# Fitting a nanobody between the helix and strands of a stress-response barrel

A phenylalanine sits on one strand of this target, where nonpolar side chains from the sheet meet those of the neighbouring helices. The protein is a stress-response A/B barrel domain-containing protein from the DPANN group, possibly just one domain of it, and the binder is a nanobody.

Target: MYIHIALFKWKQNVTTAQIKKTLQSIKKLKTKIKGVTSIYCGKNVHKMAKGFTHGAVIIAENKSALTSYRKHVDHIQIAETVIATTKDGLGFDFEDSQI

Starting nanobody: QVQLVESGGGLVQPGGSLRLSCAASGFTDDDSVYGWFRQDPGKEREFVAALYLRGSVAAYADSVKGRFTISRDNAKNTLYLQMNNPKPEDTAVYYCARLDLDYFFVNARYVEYWGQGTQVTVSS

Structure prediction before any mutation:
Amino acid sequence: MYIHIALFKWKQNVTTAQIKKTLQSIKKLKTKIKGVTSIYCGKNVHKMAKGFTHGAVIIAENKSALTSYRKHVDHIQIAETVIATTKDGLGFDFEDSQI
Amino acid sequence: QVQLVESGGGLVQPGGSLRLSCAASGFTDDDSVYGWFRQDPGKEREFVAALYLRGSVAAYADSVKGRFTISRDNAKNTLYLQMNNPKPEDTAVYYCARLDLDYFFVNARYVEYWGQGTQVTVSS
């Protein structure tokens, strides 16, 4: 099981409505990509976020499914919006394995 | 070995034009994102432009949108930055970059490979 985490730090003039639309578009990708089992998006509820106010978690069966998620034309269209509306972001991938 | 080699930097007048080139070698044919970053002395490298989907989708920093155009010649495996109407604030070292598949974030920390850089100076 492969997990992708994205954390978002938005530009100053980006509205809550713009953020919600973007995160909803990310959630809709679950139904479009084979092997993506879950997508969770939300607002950070913890104070110690260093300006990262929102996150998305994508859960996939394998690495190939995450690659398909990233290459999907709808994902790339969402990426254009994210680049235009964020001042920073953090991506983090890991395999759910025994440590 | 993967290499990115920039060329075309130099002195340009405000309102003129300049085209930067980046020859890429040692890459496999894959879906990596290619782009341009720039750096002022003492600052972090900042995003300028990126290409997705083998050149079919482009993204730009707000500061260059409408003035700069990123493109790719896939046959030559060469990335271009056409700099139209440059301003003195565009003076920087320009770096060609290849990012590993983090489509949402074109931050310098996600750059997998950097070129050596080429100086662009916009006279004022």
């Amino acid at each position: 099981m492969y997990i992708h985490i994205a954390l978002f730090k938005w530009k100053q003039n980006v509205t809550t409505a713009q953020i919600k639309k973007t995160l909803q578009s990310i959630k809709k990708l679950k139904t479009k990509i084979k092997g993506v089992t879950s997508i969770y998006c939300g607002k950070n509820v913890h104070k110690m976020a260093k300006g990262f106010t929102h996150g998305a978690v994508i859960i996939a069966e394998n690495k190939s499914a995450l690659t398909s998620y990233r290459k999907h034309v709808d994902h790339i269209q969402i990426a254009e919006t994210v680049i235009a509306t964020t001042k920073d972001g953090l991506g983090f991938d890991f395999e759910d394995s025994q440590i | 070995q993967v290499q990115l080699v920039e060329s075309g930097g130099g002195l340009v007048q405000p309102g003129g034009s300049l085209r930067l080139s980046c020859a890429a070698s040692g890459f496999t044919d894959d879906d990596s994102v290619y782009g341009w970053f720039r750096q002022d002395p003492g600052k972090e490298r900042e995003f300028v432009a990126a290409l997705y989907l083998r050149g079919s989708v482009a993204a730009y920093a707000d500061s260059v949108k409408g003035r700069f155009t990123i493109s790719r010649d896939n046959a030559k495996n060469t990335l271009y930055l056409q700099m139209n109407n440059p301003k003195p604030e565009d003076t920087a070292v320009y770096y060609c970059a290849r990012l590993d598949l983090d489509y949402f974030f074109v931050n310098a920390r996600y750059v997998e490979y950097w070129g050596q850089g080429t100086q662009v100076t916009v006279s004022s």

That phenylalanine is the target's Phe8, and the nanobody's CDR3 loop covers it with Phe104 and Phe105. CDR2 lies against the target's helical Ile76 and Ile83. Numbering runs sequentially along each chain, with no antibody scheme.

Every structure and every effect on binding here comes from computation, not experiment. Each mutant is compared with the parent sequence, meaning the best design so far.

## CDR3 and the surface around Phe8

What is the call on F104L/R109H: keep, cut or indifferent?

Result: Indifferent. Predicted binding is about flat, and the parent stays. In CDR3, the smaller Leu104 still reaches the target's Phe8, His75 and Ala79 but gives up Ile26, Ile78 and Val82. His109 loses the salt bridge arginine makes with the target's Asp88. The contacts do not explain why these losses cost so little.

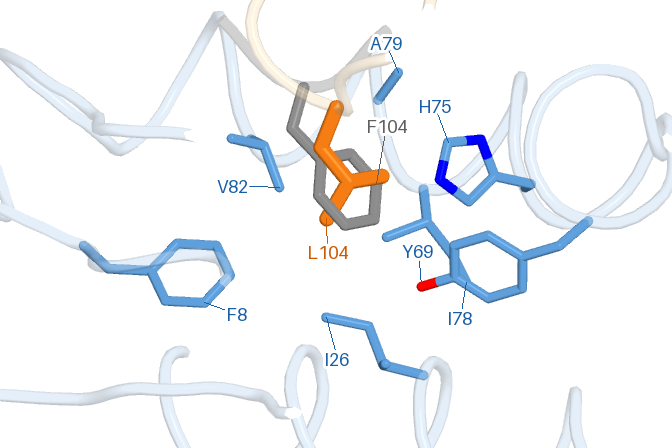
F104L near the target's Phe8, His75 and Ala79, with the old side chain gray, the new one orange and target residues blue. Throughout, dashed lines are the polar contacts of just the one model drawn; the text follows the consensus of the predictions, so the two can differ.

Where does D31I/F105D/Y110F stand relative to the parent sequence?

Result: Far behind in predicted binding, with no reliable pose. In the parent, Asp31 of CDR1 pairs with the target's Lys71, Phe105 covers its Ala6, Phe8 and Val82, and Tyr110 hydrogen-bonds to its strand backbone. Putting a carboxylate on that nonpolar surface is probably costly, but both polar links go too.

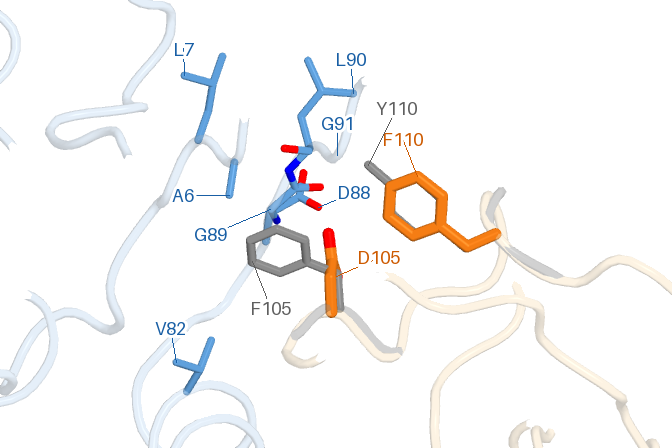
F105D/Y110F, laid onto the earlier design's pose, by the target's Ala6, Val82, Gly89 and Gly91.

What impact does Y34M/F105W/N107L have on binding strength?

Result: Predicted strength increases, and this mutant becomes the parent. Trp105 keeps phenylalanine's contacts, extends to the target's Leu7 and Asp88, and hydrogen-bonds to its Thr86. An indole offers both a broader face and a donor, which plausibly suits this spot, although the replacements are not separated. Leu107 gives up a hydrogen bond to the target's Asp88, and position 34 in CDR1 has no lasting contact either way. The nanobody's Arg54 and Leu101 now reach the target's Lys71.

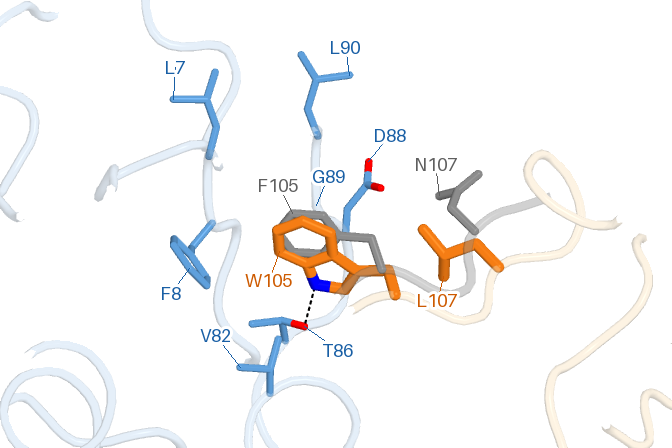
F105W/N107L beside the target's Leu7, Phe8, Thr86 and Asp88.

## CDR2 along the helix

Keep or cut Y52F/V57I/L101I?

Result: Cut; predicted binding worsens. In CDR2, Phe52 holds the target's Ile76 and Ile83 but loses Ala79, while Ile57 meets Ile76 just as valine does. In CDR3, Ile101 only grazes the target's Arg70 and Lys71, where leucine rests on Lys71 and Ile76. The nanobody's Arg54 also loses its hold on the helix.

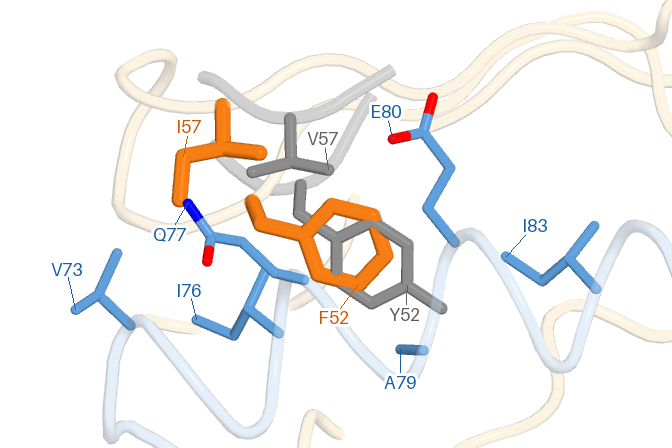
Y52F/V57I against the target's Ile76, Ala79 and Ile83.

How does Y52F/V57I alone compare with the parent?

Result: Behind in predicted binding. With Leu101 retained, Phe52 still loses the target's Ala79, and the nanobody's Arg54 still comes away from the target's Lys71 and Ile76. The CDR2 pair is therefore enough to cause a loss, perhaps by shifting how the loop sits.

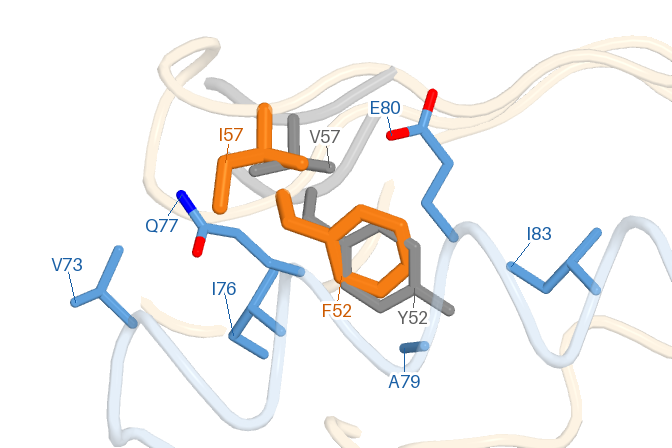
Y52F/V57I with the target's Ile76, Ala79, Glu80 and Ile83.

## The rim around Arg70, Lys71 and His4

What does D31N/A58D/Y103F do to binding strength?

Result: Predicted strength decreases. Asn31 still touches the target's Lys71 but cannot form a salt bridge, and Asp58 brings a negative charge close to the target's Glu80. Both look electrostatically unfavorable. In CDR3, Tyr103 lies on the target's His4 and Gly91 in this parent, and phenylalanine keeps only Gly91.

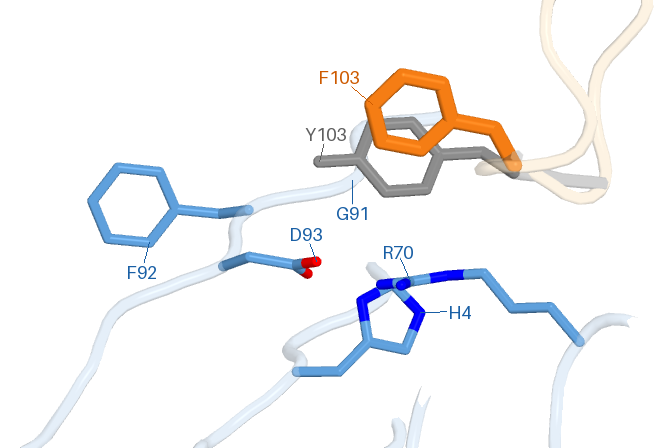
Y103F near the target's His4 and Gly91.

Is D31S/D102Y/Y103I one to keep?

Result: Cut; modelled binding worsens. Tyr102 trades aspartate's salt bridge to the target's Arg70 for packing and hydrogen bonds with Thr67 and Arg70. Ser31 and Ile103 make no steady contact, and the nanobody's Tyr52 slips off the target's Ala79 and Ile83. The new contacts apparently do not repay the losses.

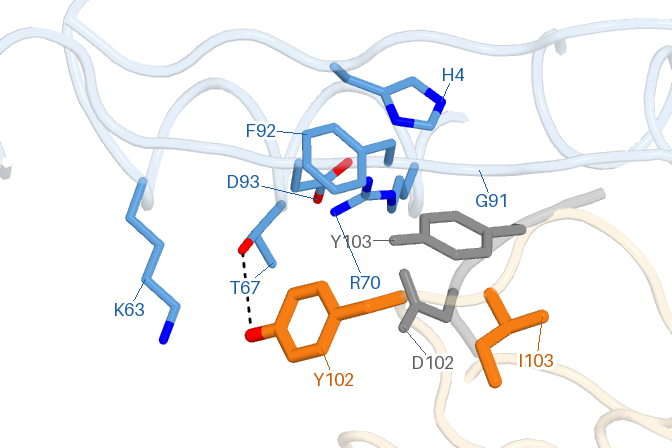
D102Y/Y103I among the target's His4, Thr67, Arg70 and Gly91.

Where does Y52W/A59Y/Y103L rank against the parent?

Result: Far behind in predicted binding. Trp52 reaches only the target's Ile76, losing Ala79 and Ile83. Tyr59 touches Ile83 as alanine does, but the nanobody's framework Phe47 loses that same residue, suggesting that the bigger rings crowd the helix. Leu103 drops its contacts as well.

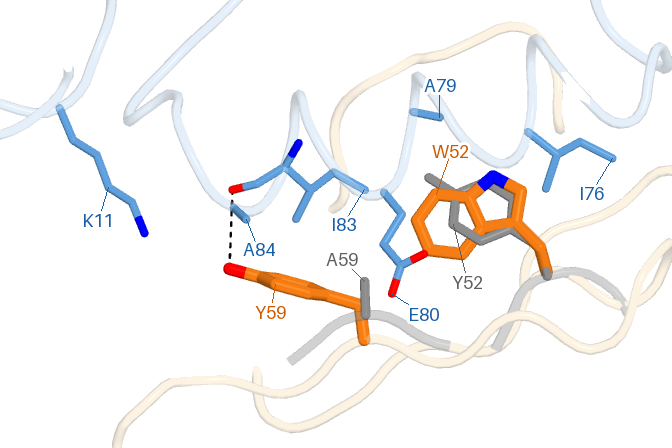
Y52W/A59Y by the target's Ile76, Ala79 and Ile83.

How does L101I/Y103N affect binding strength?

Result: Predicted strength decreases. Ile101 leaves the target's Lys71 and Ile76, and Asn103 leaves its His4 and Gly91. The nanobody's Arg54 also loses its hydrogen bond to the backbone of the target's Lys71. Isoleucine branches closer to the main chain than leucine, which may spoil its reach.

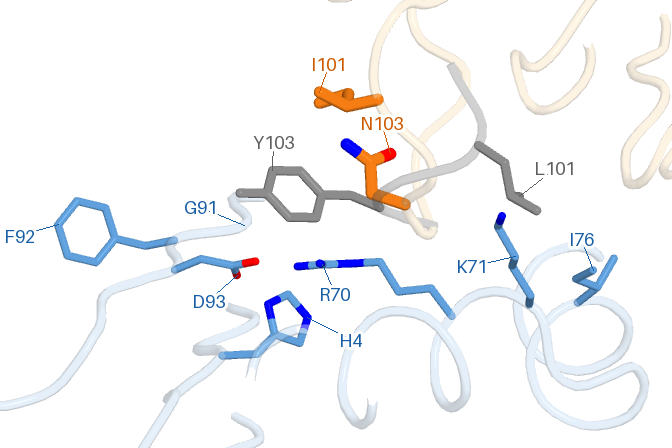
L101I/Y103N near the target's His4, Lys71, Ile76 and Gly91.

What is the call on L101I/Y103Q/Y110Q?

Result: Cut; predicted binding worsens. This time Ile101 keeps the target's Lys71, though not Ile76. Neither glutamine finds a lasting partner, so the packing at position 103 goes, along with Tyr110's hydrogen bond to the backbone of the target's Gly89. No single loss can be blamed.

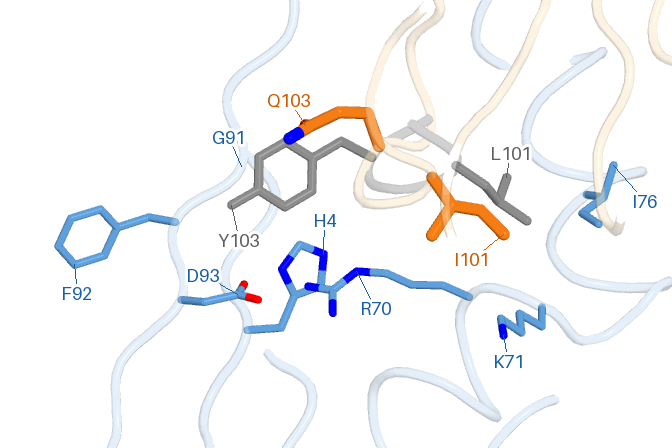
L101I/Y103Q beside the target's His4, Lys71 and Ile76.

Where does L101Q/D102E stand relative to the parent?

Result: Far behind in predicted binding, and the complex cannot be placed with confidence. Glutamine puts a polar group where leucine covers the target's Lys71 and Ile76. Glutamate keeps the charge that pairs with the target's Arg70 but carries it one carbon further out. Either could upset the fit.

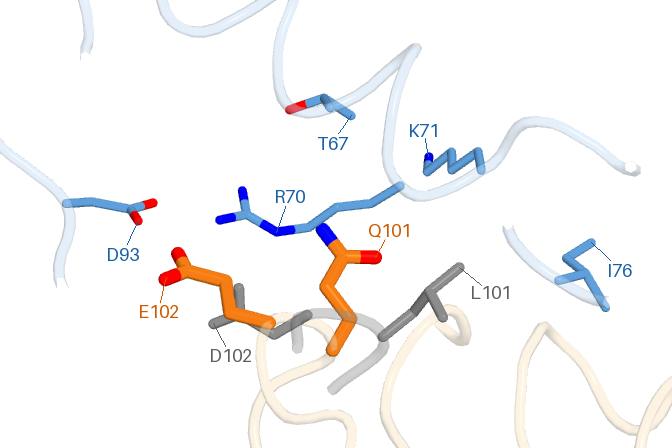
L101Q/D102E with the target's Arg70, Lys71 and Ile76.

## Where the loops meet at Lys71 and Ile76

What impact does Y52F/R54I have on binding strength?

Result: Predicted strength increases greatly, giving a new parent. Arg54 of CDR2 hydrogen-bonds to the backbone of the target's Lys71, but also puts one positive charge beside another. Ile54 packs against the target's Lys71 and Ile76 without that repulsion. Phe52 now keeps the target's Ala79, and the salt bridge to Lys71 passes from the nanobody's Asp31 to Asp30. Since Y52F also appears in losing mutants, charge relief is a tempting explanation, but R54I is not tested alone.

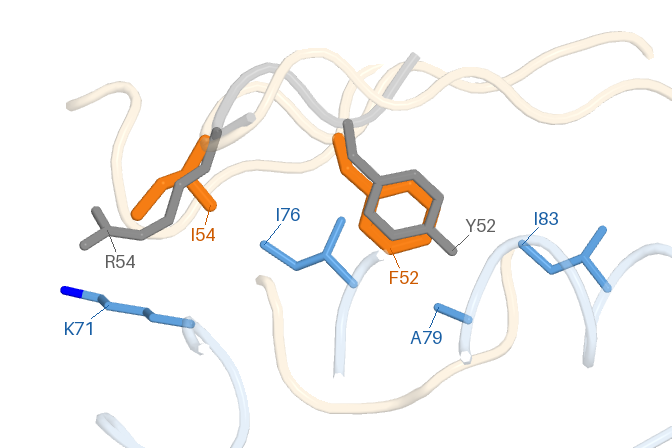
Y52F/R54I against the target's Lys71, Ile76, Ala79 and Ile83.

Keep or cut D30S/L101D/Y103A?

Result: Cut; predicted binding worsens sharply. Ser30 abandons the salt bridge to the target's Lys71, and Ala103 no longer reaches its His4 or Gly91. Asp101 merely brushes the target's Arg70 and Lys71 despite its complementary charge. Leucine probably serves by lying along the carbon stems of those side chains, which aspartate does poorly.

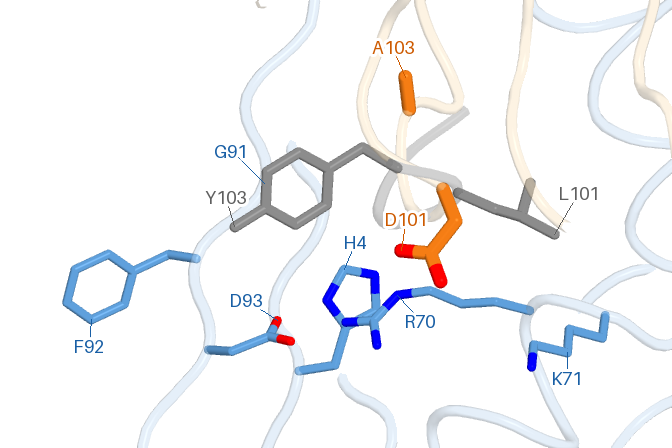
L101D/Y103A near the target's His4, Arg70 and Lys71.

How does D30E/V57P/D102N compare with the parent?

Result: Far behind in modelled binding. Glu30 fails to hold the target's Lys71, although the nanobody's Asp31 takes over the salt bridge. Asn102 still hydrogen-bonds to the target's Arg70, now without a charge. Pro57 loses valine's packing on the target's Glu80, hardly meets Ile76, and may distort CDR2.

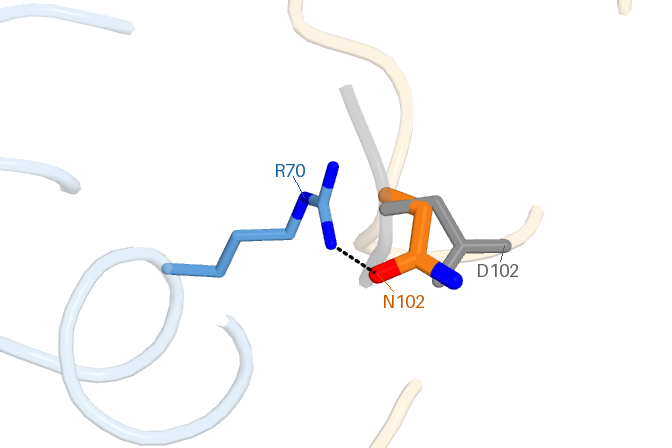
D102N beside the target's Arg70.

What does D30K/Y103H/Y110F do to binding strength?

Result: Predicted strength decreases. Lys30 reverses the charge facing the target's Lys71 and loses contact, with the nanobody's Asp31 again stepping in. His103 has no steady partner. Phe110 lacks the hydroxyl that tyrosine can offer the backbone of the target's Gly89 and Gly91, and those hydrogen bonds disappear.

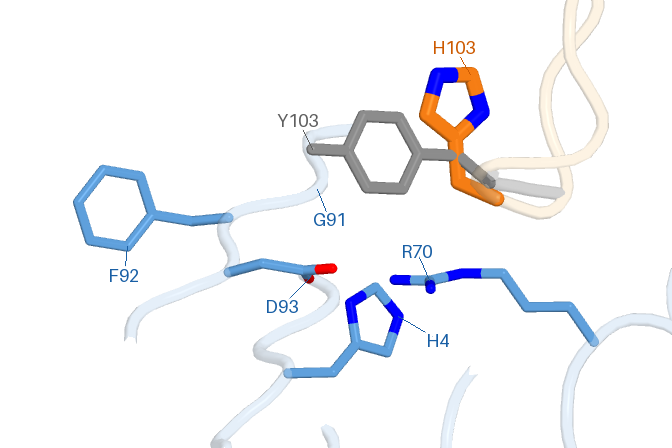
Y103H near the target's His4 and Gly91.

Is V57A/D102G/L107G one to keep?

Result: Cut; predicted binding worsens sharply. Ala57 retains the target's Glu80 but falls short of Ile76, and the nanobody's Phe47 comes off the target's Ile83. Gly102 keeps the backbone hydrogen bond to the target's Arg70, while Gly107 loses only a glancing contact. The glycines may also make CDR3 too flexible.

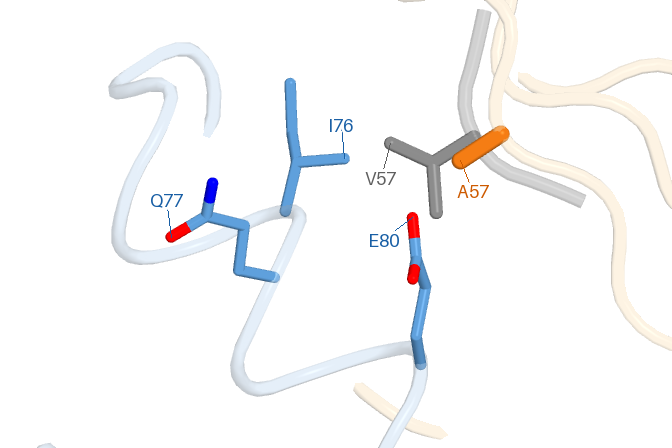
V57A by the target's Ile76 and Glu80.

## CDR3 between helix and sheet

Where does L101F/Y103K/V106I rank against the parent?

Result: Far behind in predicted binding. Phe101 touches the target's Arg70 and Lys71 as leucine does, and Ile106 packs more fully on its Ile83. However, Lys103 finds no partner, and the nanobody's Phe104 loses the target's Ile26. A positive charge near the target's Arg70 may be unwelcome, but the contacts only partly explain so large a drop.

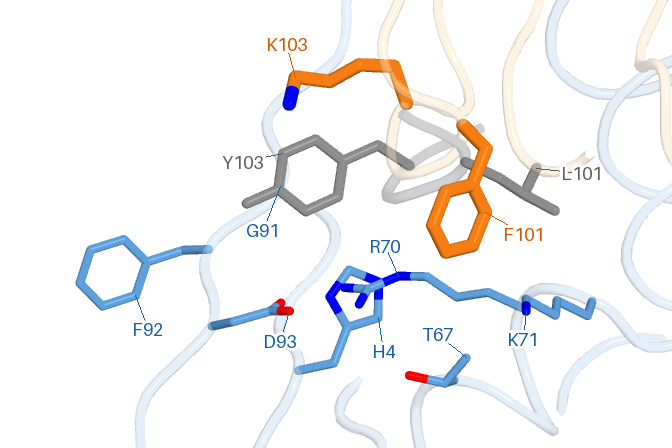
L101F/Y103K among the target's His4, Arg70 and Lys71.

How does S56G/Y103N/Y110D affect binding strength?

Result: Predicted strength increases, and this mutant becomes the parent. Position 56 in CDR2 has no steady contact before or after. Asn103 only skims the target's His4, Arg70, His75 and Gly91, and Asp110 gives up tyrosine's backbone hydrogen bonds. The visible gain is a salt bridge from the nanobody's Asp102 to the target's Arg70, which hardly accounts for everything. Y103N also appears in a losing mutant, so its value may depend on its neighbours.

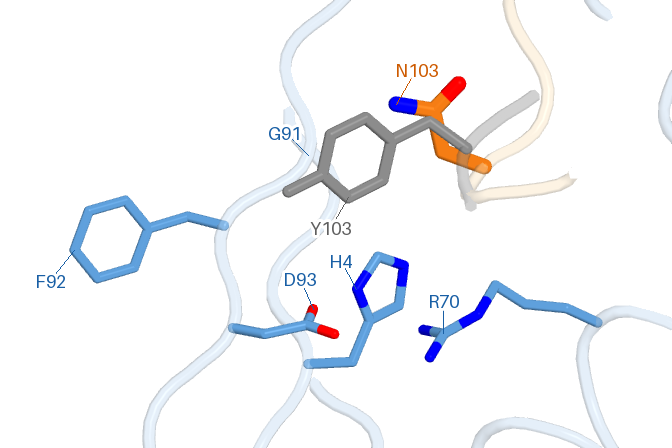
Y103N near the target's His4, Arg70 and Gly91.

What is the call on V57N/N103F/W105F?

Result: Cut; predicted binding worsens sharply. Asn57 adds a hydrogen bond to the target's Glu80, and Phe103 packs against its His4, Tyr69 and His75. But Phe105 loses the target's Leu7, Asp88 and the Thr86 hydrogen bond, and the nanobody's Asp30 salt bridge to the target's Lys71 goes too. The result fits an advantage for tryptophan without isolating it.

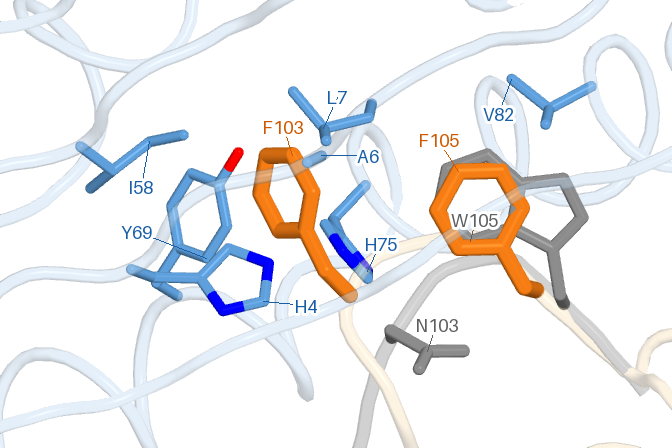
N103F/W105F among the target's His4, Ala6, Leu7, Tyr69 and His75.

## The whole interface

The best design overall carries Y34M/Y52F/R54I/S56G/Y103N/F105W/N107L/Y110D. It is predicted to bind far better than the starting nanobody, with a confidently modelled interface.

Final nanobody: QVQLVESGGGLVQPGGSLRLSCAASGFTDDDSVMGWFRQDPGKEREFVAALFLIGGVAAYADSVKGRFTISRDNAKNTLYLQMNNPKPEDTAVYYCARLDLDNFWVLARDVEYWGQGTQVTVSS

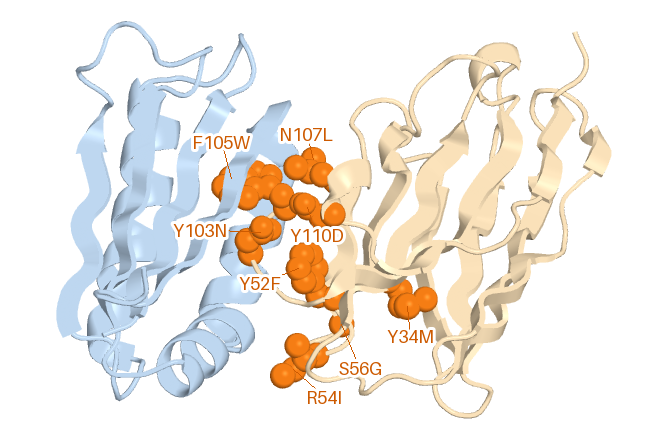
The final complex, with the target pale blue, the nanobody pale orange and side chains that differ from the start as orange spheres.

The predictions favor a nonpolar core over the target's Phe8 and Val82. Tryptophan at nanobody position 105 spans the strands and bonds to the target's Thr86, while Phe104 reaches toward its Ile26 and Ile78, although leucine seems tolerated there. Along the target's Ile76, Ala79 and Ile83, they favor closely fitted hydrophobic side chains: the nanobody's Phe47, Phe52, Ile54, Val57 and Ala59.

At the rim, the favored arrangement puts the nanobody's Leu101 across the target's Arg70 and Lys71, with Asp102 and Asp30 pairing with their charges. The nanobody's Asp62 and Arg109 add salt bridges to the target's Lys11 and Asp88. Neither Tyr103 nor Tyr110 is indispensable.

Mostly on the evidence of combined replacements, the predictions argue against a charge at nanobody position 105, extra bulk at 52 and 59, and substitutes for Val57, Leu101 or Asp102. They also suggest keeping positive side chains away from the target's Arg70 and Lys71, and negative ones away from its Glu80.